User: A phenylalanine on a loop, next to a run of largely hydrophobic helical surface, marks this site on a bacterial Fido domain-containing protein. The starting design is a minibinder of 76 residues.

Target: MALGGSRTSNKNIGVDWVGIPVELRVLVDDLRYQLKNKSYPLDELAVRFHHRLVAVHPFVNGNGRHARLMTDILLLSQGEKRFSWGRAEDLIVKSPVRKKYISALRAADKLDYAPLLTFVKER

Starting binder: MEKEKKSDKEEEKKENKKLMKRLMSKLMEELKKQGGGKKPYRILKEFFIELAELFLEFERERKKEARKKRREDDDQ

The two are predicted to dock like this:
Amino acid sequence: MALGGSRTSNKNIGVDWVGIPVELRVLVDDLRYQLKNKSYPLDELAVRFHHRLVAVHPFVNGNGRHARLMTDILLLSQGEKRFSWGRAEDLIVKSPVRKKYISALRAADKLDYAPLLTFVKER
Amino acid sequence: MEKEKKSDKEEEKKENKKLMKRLMSKLMEELKKQGGGKKPYRILKEFFIELAELFLEFERERKKEARKKRREDDDQ
């Protein structure tokens, strides 16, 4: 129930910090439901979870990196291997691989998860 | 072959758990670096704890299903 106090990030996110705890709780509740009911194959579930966590933008910096770590932890907890994330050593530096990742996230914004699913498994 | 397969599964499970703990520790350290004020850190910490508990809960459920299935196979 501790609300507020998070530093706001105004750029391109638009999500009020008061609303971020609600979004995070809903994210956890949805994940629990989806895991229990096997609503998606695990790889698709993980990609949807990743995209949603990035979209909520809960961290001041490194939202993509932290969301990728959390996604890999989810996969490991379910007995699966981590995603390859396009074999990128670093997705912060401008690169063709980073462009592909960002484009896949934009497709997921429109509910098209296929590019992201392909990207995370790319060898 | 069956014994070797079981032994390989045990090694893989140990490696996965070790890796998962390492990633959780790394994420916690990254969250500490986000520390702009106590309230944002506390919210993110609580969120991470909730996720970690959820991941461990479903890891236990997966293991229970595996034990039950193995017991049923042995009874045949």

How do they meet?

Expert: All structures and binding effects here are computed, not measured. The binder's first helix lays M20, L23 and L27 along the target's H66 to S77 stretch, while binder E30 forms a salt bridge with target R65. Its second helix presents F47, F55 and F58. Binder L31 and L44 touch the loop phenylalanine, target F59. Each design is compared with the reference, the best binder so far.

User: What does L27T + R42I + I43F + F58E do to the starting binder?

Expert: Predicted affinity falls. In the first helix, L27 covers target H66, L69 and M70, whereas threonine reaches only M70. In the second, position 42 has no steady contact either way, and F43 keeps target P21. E58 retains target L35 and hydrogen-bonds to Q78, but gives up R32 and K36. Lost nonpolar coverage is a plausible cause, though no single replacement can be blamed.

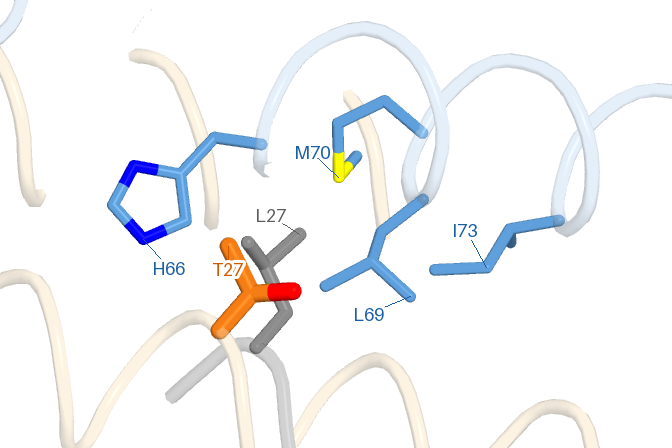
L27T near target H66, L69, M70 and I73, with the old side chain gray, the new one orange and target residues blue. Throughout, dashed lines are the polar contacts of just the one model drawn; the description keeps to bonds found in a majority of the models.

User: And M20T, in the first helix?

Expert: It comes out behind in the prediction. Methionine lies across target I73, L76 and S77, while threonine only grazes L76. The short, polar side chain probably cannot span this patch, and new contacts elsewhere do not compensate.

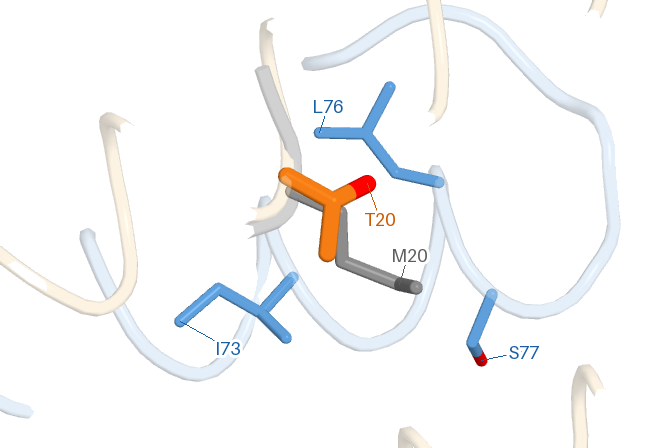
M20T beside target I73, L76 and S77.

User: What about K39G + L44S + F47L + F55A, all in the second helix?

Expert: The modelled interface deteriorates sharply, and the binder has no reliable placement. In the reference, K39 makes no steady contact and L44 touches target F59. F47 sits among target L24, L27, V28, L53 and M70, and F55 meets L31, I73, L74 and S77. Shrinking both aromatics may remove much of the hydrophobic core, but the replacements cannot be separated here.

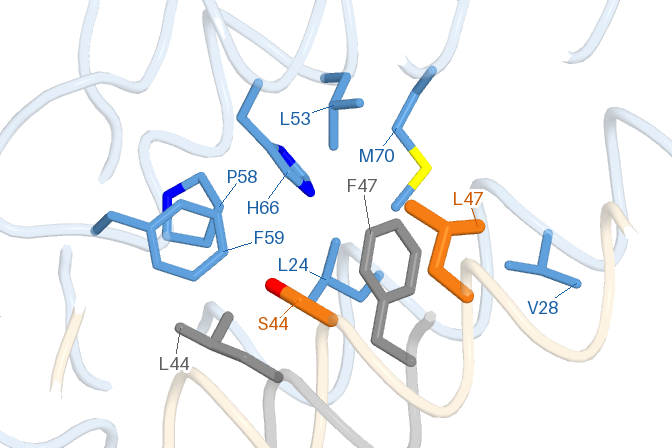
F47L and L44S with target L24, V28, L53, P58, F59, H66 and M70.

User: Does reversing a charge with K39E matter?

Expert: Predicted affinity is essentially unchanged. Neither side chain holds on to the target, which probably explains why the charge matters little. Some packing rearranges elsewhere, and the starting binder remains the reference.

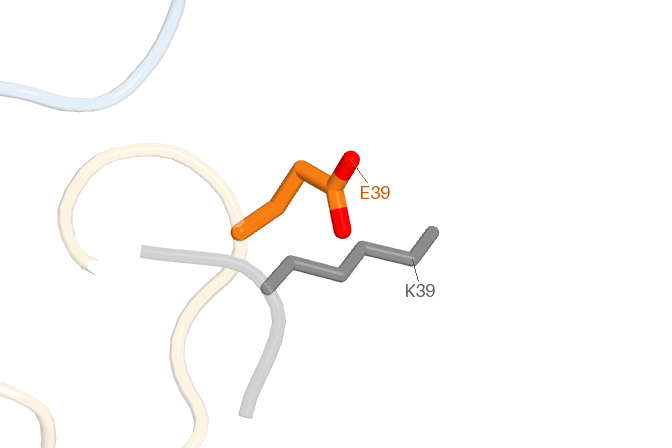
K39E, with the old binder laid onto the new pose and no target residue near enough to draw.

User: How does L44A fare?

Expert: It is expected to enhance affinity. Alanine still touches target F59, but the pose shifts, and binder F48 now meets target L53, P58 and F59. The smaller side chain may let the helix settle better against the loop, even though the salt bridge from binder E57 to target R32 is lost. This design becomes the reference.

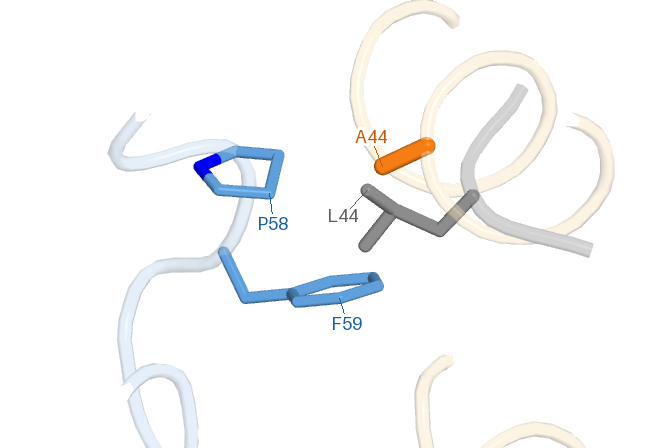
L44A near target P58 and F59, with the old binder laid onto the new pose.

User: With A44 in place, what does L27F do?

Expert: The predicted effect is negative. Phenylalanine touches the same target residues as leucine, H66, L69 and M70, so the contacts do not explain the drop. The rigid ring may simply fit less comfortably.

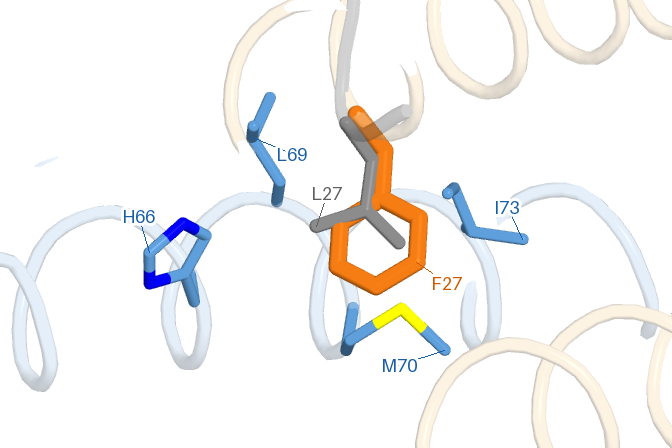
L27F against target H66, L69, M70 and I73.

User: And K39R, which keeps the positive charge?

Expert: The prediction stays about level. Lysine only brushes target D16 in this reference, and arginine finds no lasting partner. Like glutamate, it suggests that position 39 contributes little, and it is not kept.

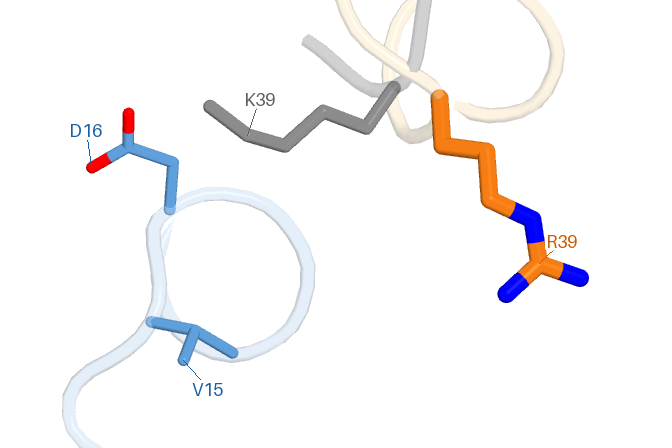
K39R near target V15 and D16.

User: What happens with P40Q, near the start of the second helix?

Expert: Predicted affinity rises. Neither residue has a steady target contact, so there is no direct explanation. Elsewhere, binder L23 trades target R82 for D72, and binder E30 gains a backbone hydrogen bond with target H66, although binder K33 nears the like-charged target R65. Removing proline's backbone constraint might let the helices adjust. Q40 joins A44 in the reference.

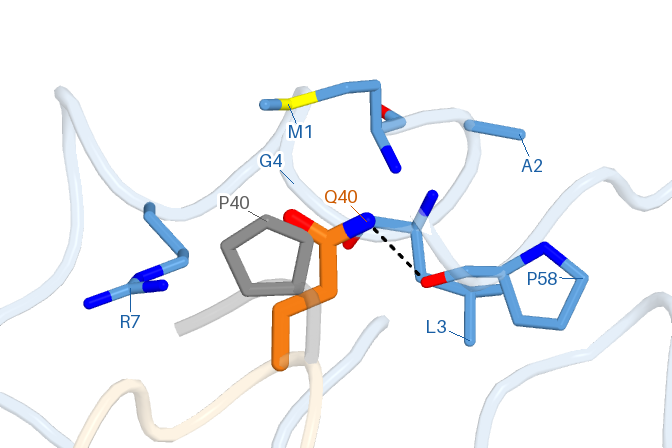
P40Q with target M1, A2, L3, G4, R7 and P58.

User: What about K26E, in the first helix?

Expert: It is expected to reduce affinity greatly. Lysine rests on target L69, presumably through its hydrocarbon stem, while glutamate makes no steady contact. Binder L23 also loses target D72 and L76. The shorter stem may be responsible, or a negative charge may be unwelcome in the neighbourhood of target D72.

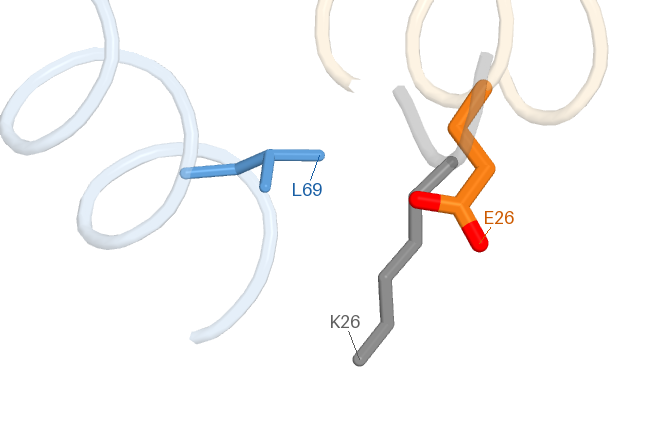
K26E beside target L69.

User: How does R42L do on its own?

Expert: It comes out behind in the prediction. Neither side chain steadily touches the target, so the cause is unclear. Binder L23 loses target D72 and L76, and the backbone hydrogen bond between binder E30 and target H66 disappears, which suggests an indirect effect on the pose.

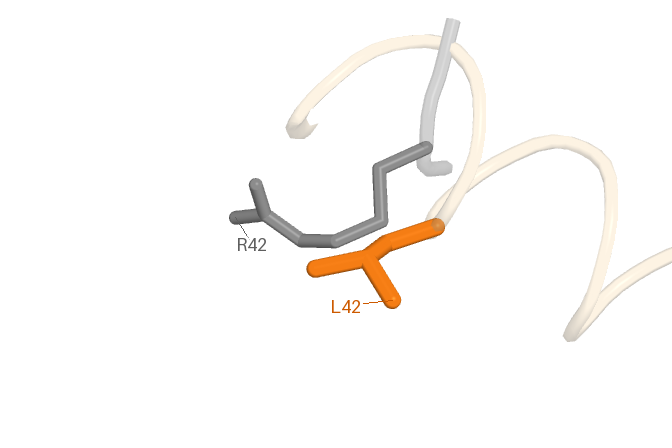
R42L, with no target residue close enough to be drawn.

User: And L31R, late in the binder's first helix?

Expert: Predicted affinity falls steeply, and no trustworthy pose emerges. The leucine nestles against target F59 and H66. Arginine would probably push a long, charged side chain into that space, close to the target's own positive R65.

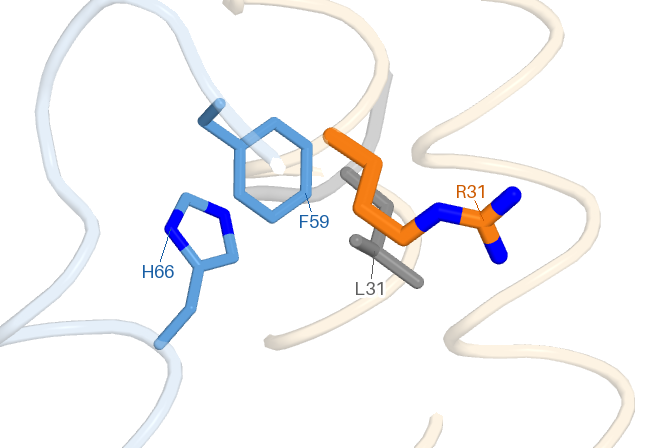
L31R next to target F59 and H66.

User: What does L23I change?

Expert: The predicted effect is neutral. Leucine contacts target D72, I73 and L76, while isoleucine keeps I73 and reaches R82. Either branched hydrophobic side chain seems adequate here, and the reference keeps leucine.

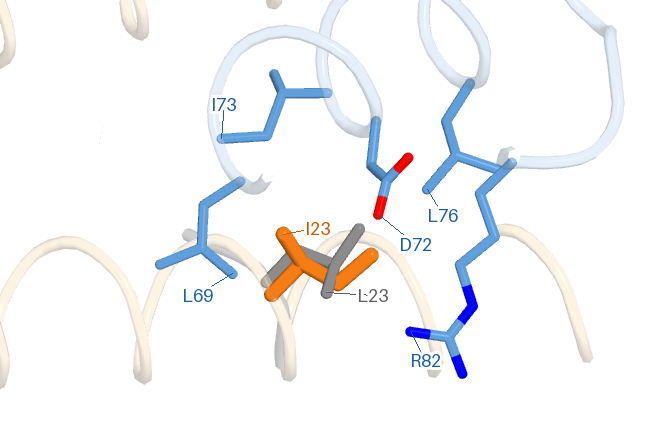
L23I among target L69, D72, I73, L76 and R82.

User: What does F47L do by itself?

Expert: The modelled interface deteriorates. Phenylalanine spans target L24, V28 and L53, but leucine holds only L24, so this hollow appears to need the ring's size. The setback is milder than in the earlier combination containing F47L, which hints that the other replacements mattered there, although the reference has since changed.

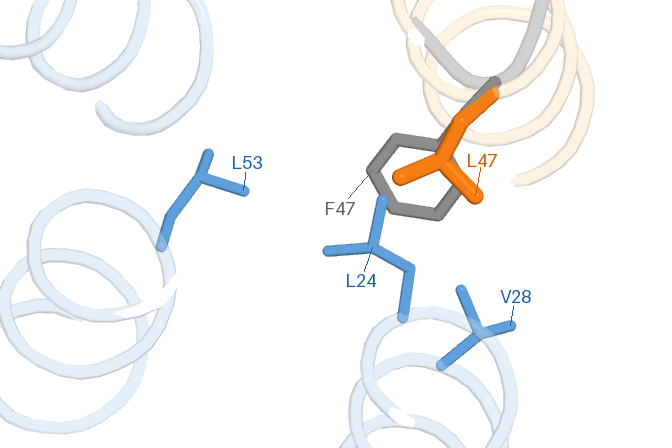
F47L facing target L24, V28 and L53.

User: And L23R?

Expert: It comes out far behind in the prediction. Arginine abandons leucine's contacts with target D72, I73 and L76 and only skims R65. Binder L19, M20 and M24 lose contacts along the same target helix. Since isoleucine is tolerated, the position probably needs a compact nonpolar side chain, and the nearby acidic D72 does not rescue a positive one.

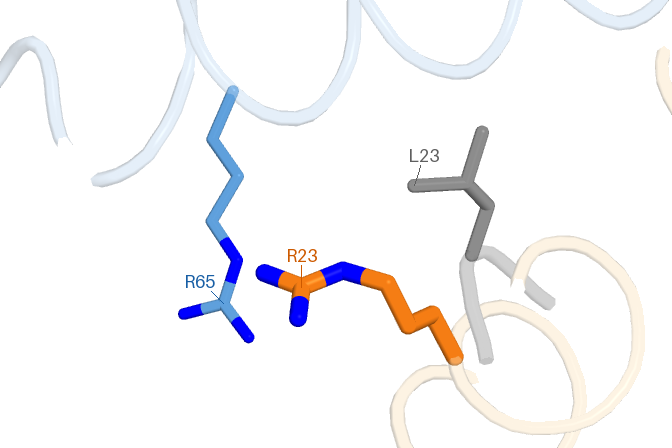
L23R with target R65, the old binder laid onto the new pose.

User: What about K13F + L27I + I43Y + E46T?

Expert: The predicted effect is positive. In the first helix, position 13 stays clear of the target, and I27 covers target H66, L69 and M70, where leucine in this reference covers L69, M70 and I73. In the second, Y43 reaches target P21 and P58 in place of isoleucine's contact with G19, and T46 lightly touches target L24, where glutamate has no steady partner. Binder N16 also gains a hydrogen bond to the backbone of target L76. Aromatic rings often sit well on prolines, but no replacement can be credited individually. All four enter the reference.

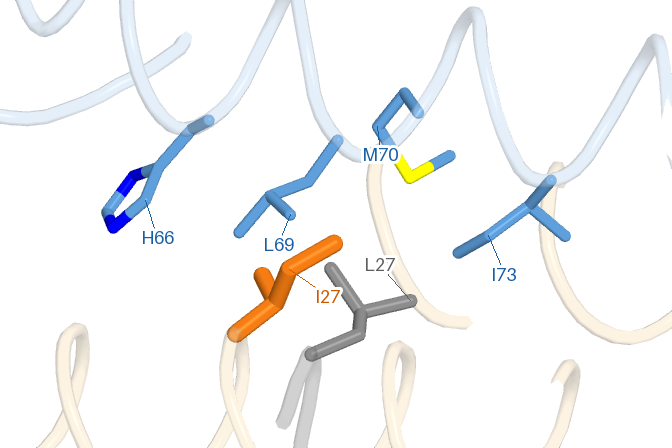
L27I with target H66, L69, M70 and I73.

User: How does F58R fare, further along the second helix?

Expert: Predicted affinity drops by a wide margin. Phenylalanine packs against target L35 and L74, whereas arginine makes only glancing contact with L35, S77 and Q78. A new salt bridge from binder E50 to target R32 does not make up for it. These leucines probably favor a nonpolar partner, which also fits the earlier combination containing E58.

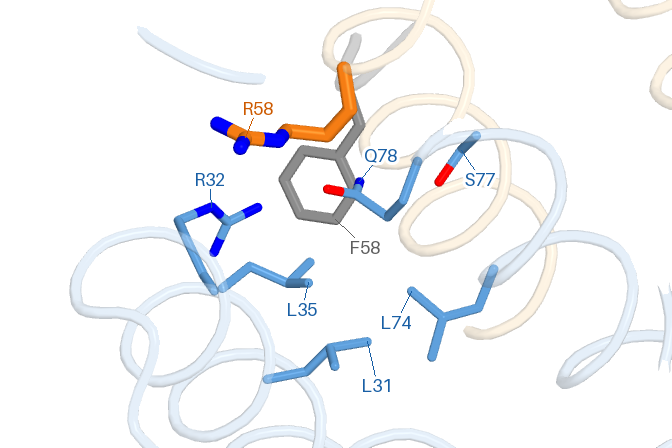
F58R among target L31, R32, L35, L74, S77 and Q78.

User: Which design is best overall?

Expert: The one carrying K13F + L27I + P40Q + I43Y + L44A + E46T. It comes out far ahead of the start in the prediction, with a confidently modelled interface.

Final binder: MEKEKKSDKEEEFKENKKLMKRLMSKIMEELKKQGGGKKQYRYAKTFFIELAELFLEFERERKKEARKKRREDDDQ

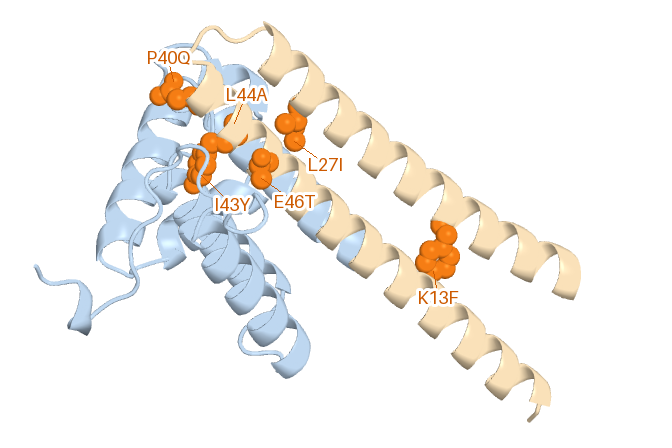
The final complex, with the target pale blue, the binder pale orange and side chains that differ from the start as orange spheres.

User: What does this target want from a binder?

Expert: The predictions favor a broad hydrophobic face spread over two helices. On the binder's first helix, that means a long nonpolar residue at 20, leucine or isoleucine at 23 and 27, and leucine at 31 against target F59 and H66. Lysine at 26 suits target L69. On the second, they favor phenylalanine at 47, by target L24 and L53, and at 58, by target L35 and L74. Binder F55 is also extensively packed, though never replaced alone.

Near the target's F59 loop, the predictions prefer alanine to leucine at binder position 44 and glutamine to proline at 40. Y43 has support only as part of a combination. The best model also has salt bridges from binder E30 to target R65 and from binder E57 to target R32, whose contributions are untested.

The predictions disfavor arginine at binder positions 23, 31 and 58, glutamate at 26, smaller side chains at 20 and 47, and phenylalanine at 27. Position 39 accepts either charge, but lying outside the interface is no guarantee of freedom, since leucine at 42 is expected to reduce affinity.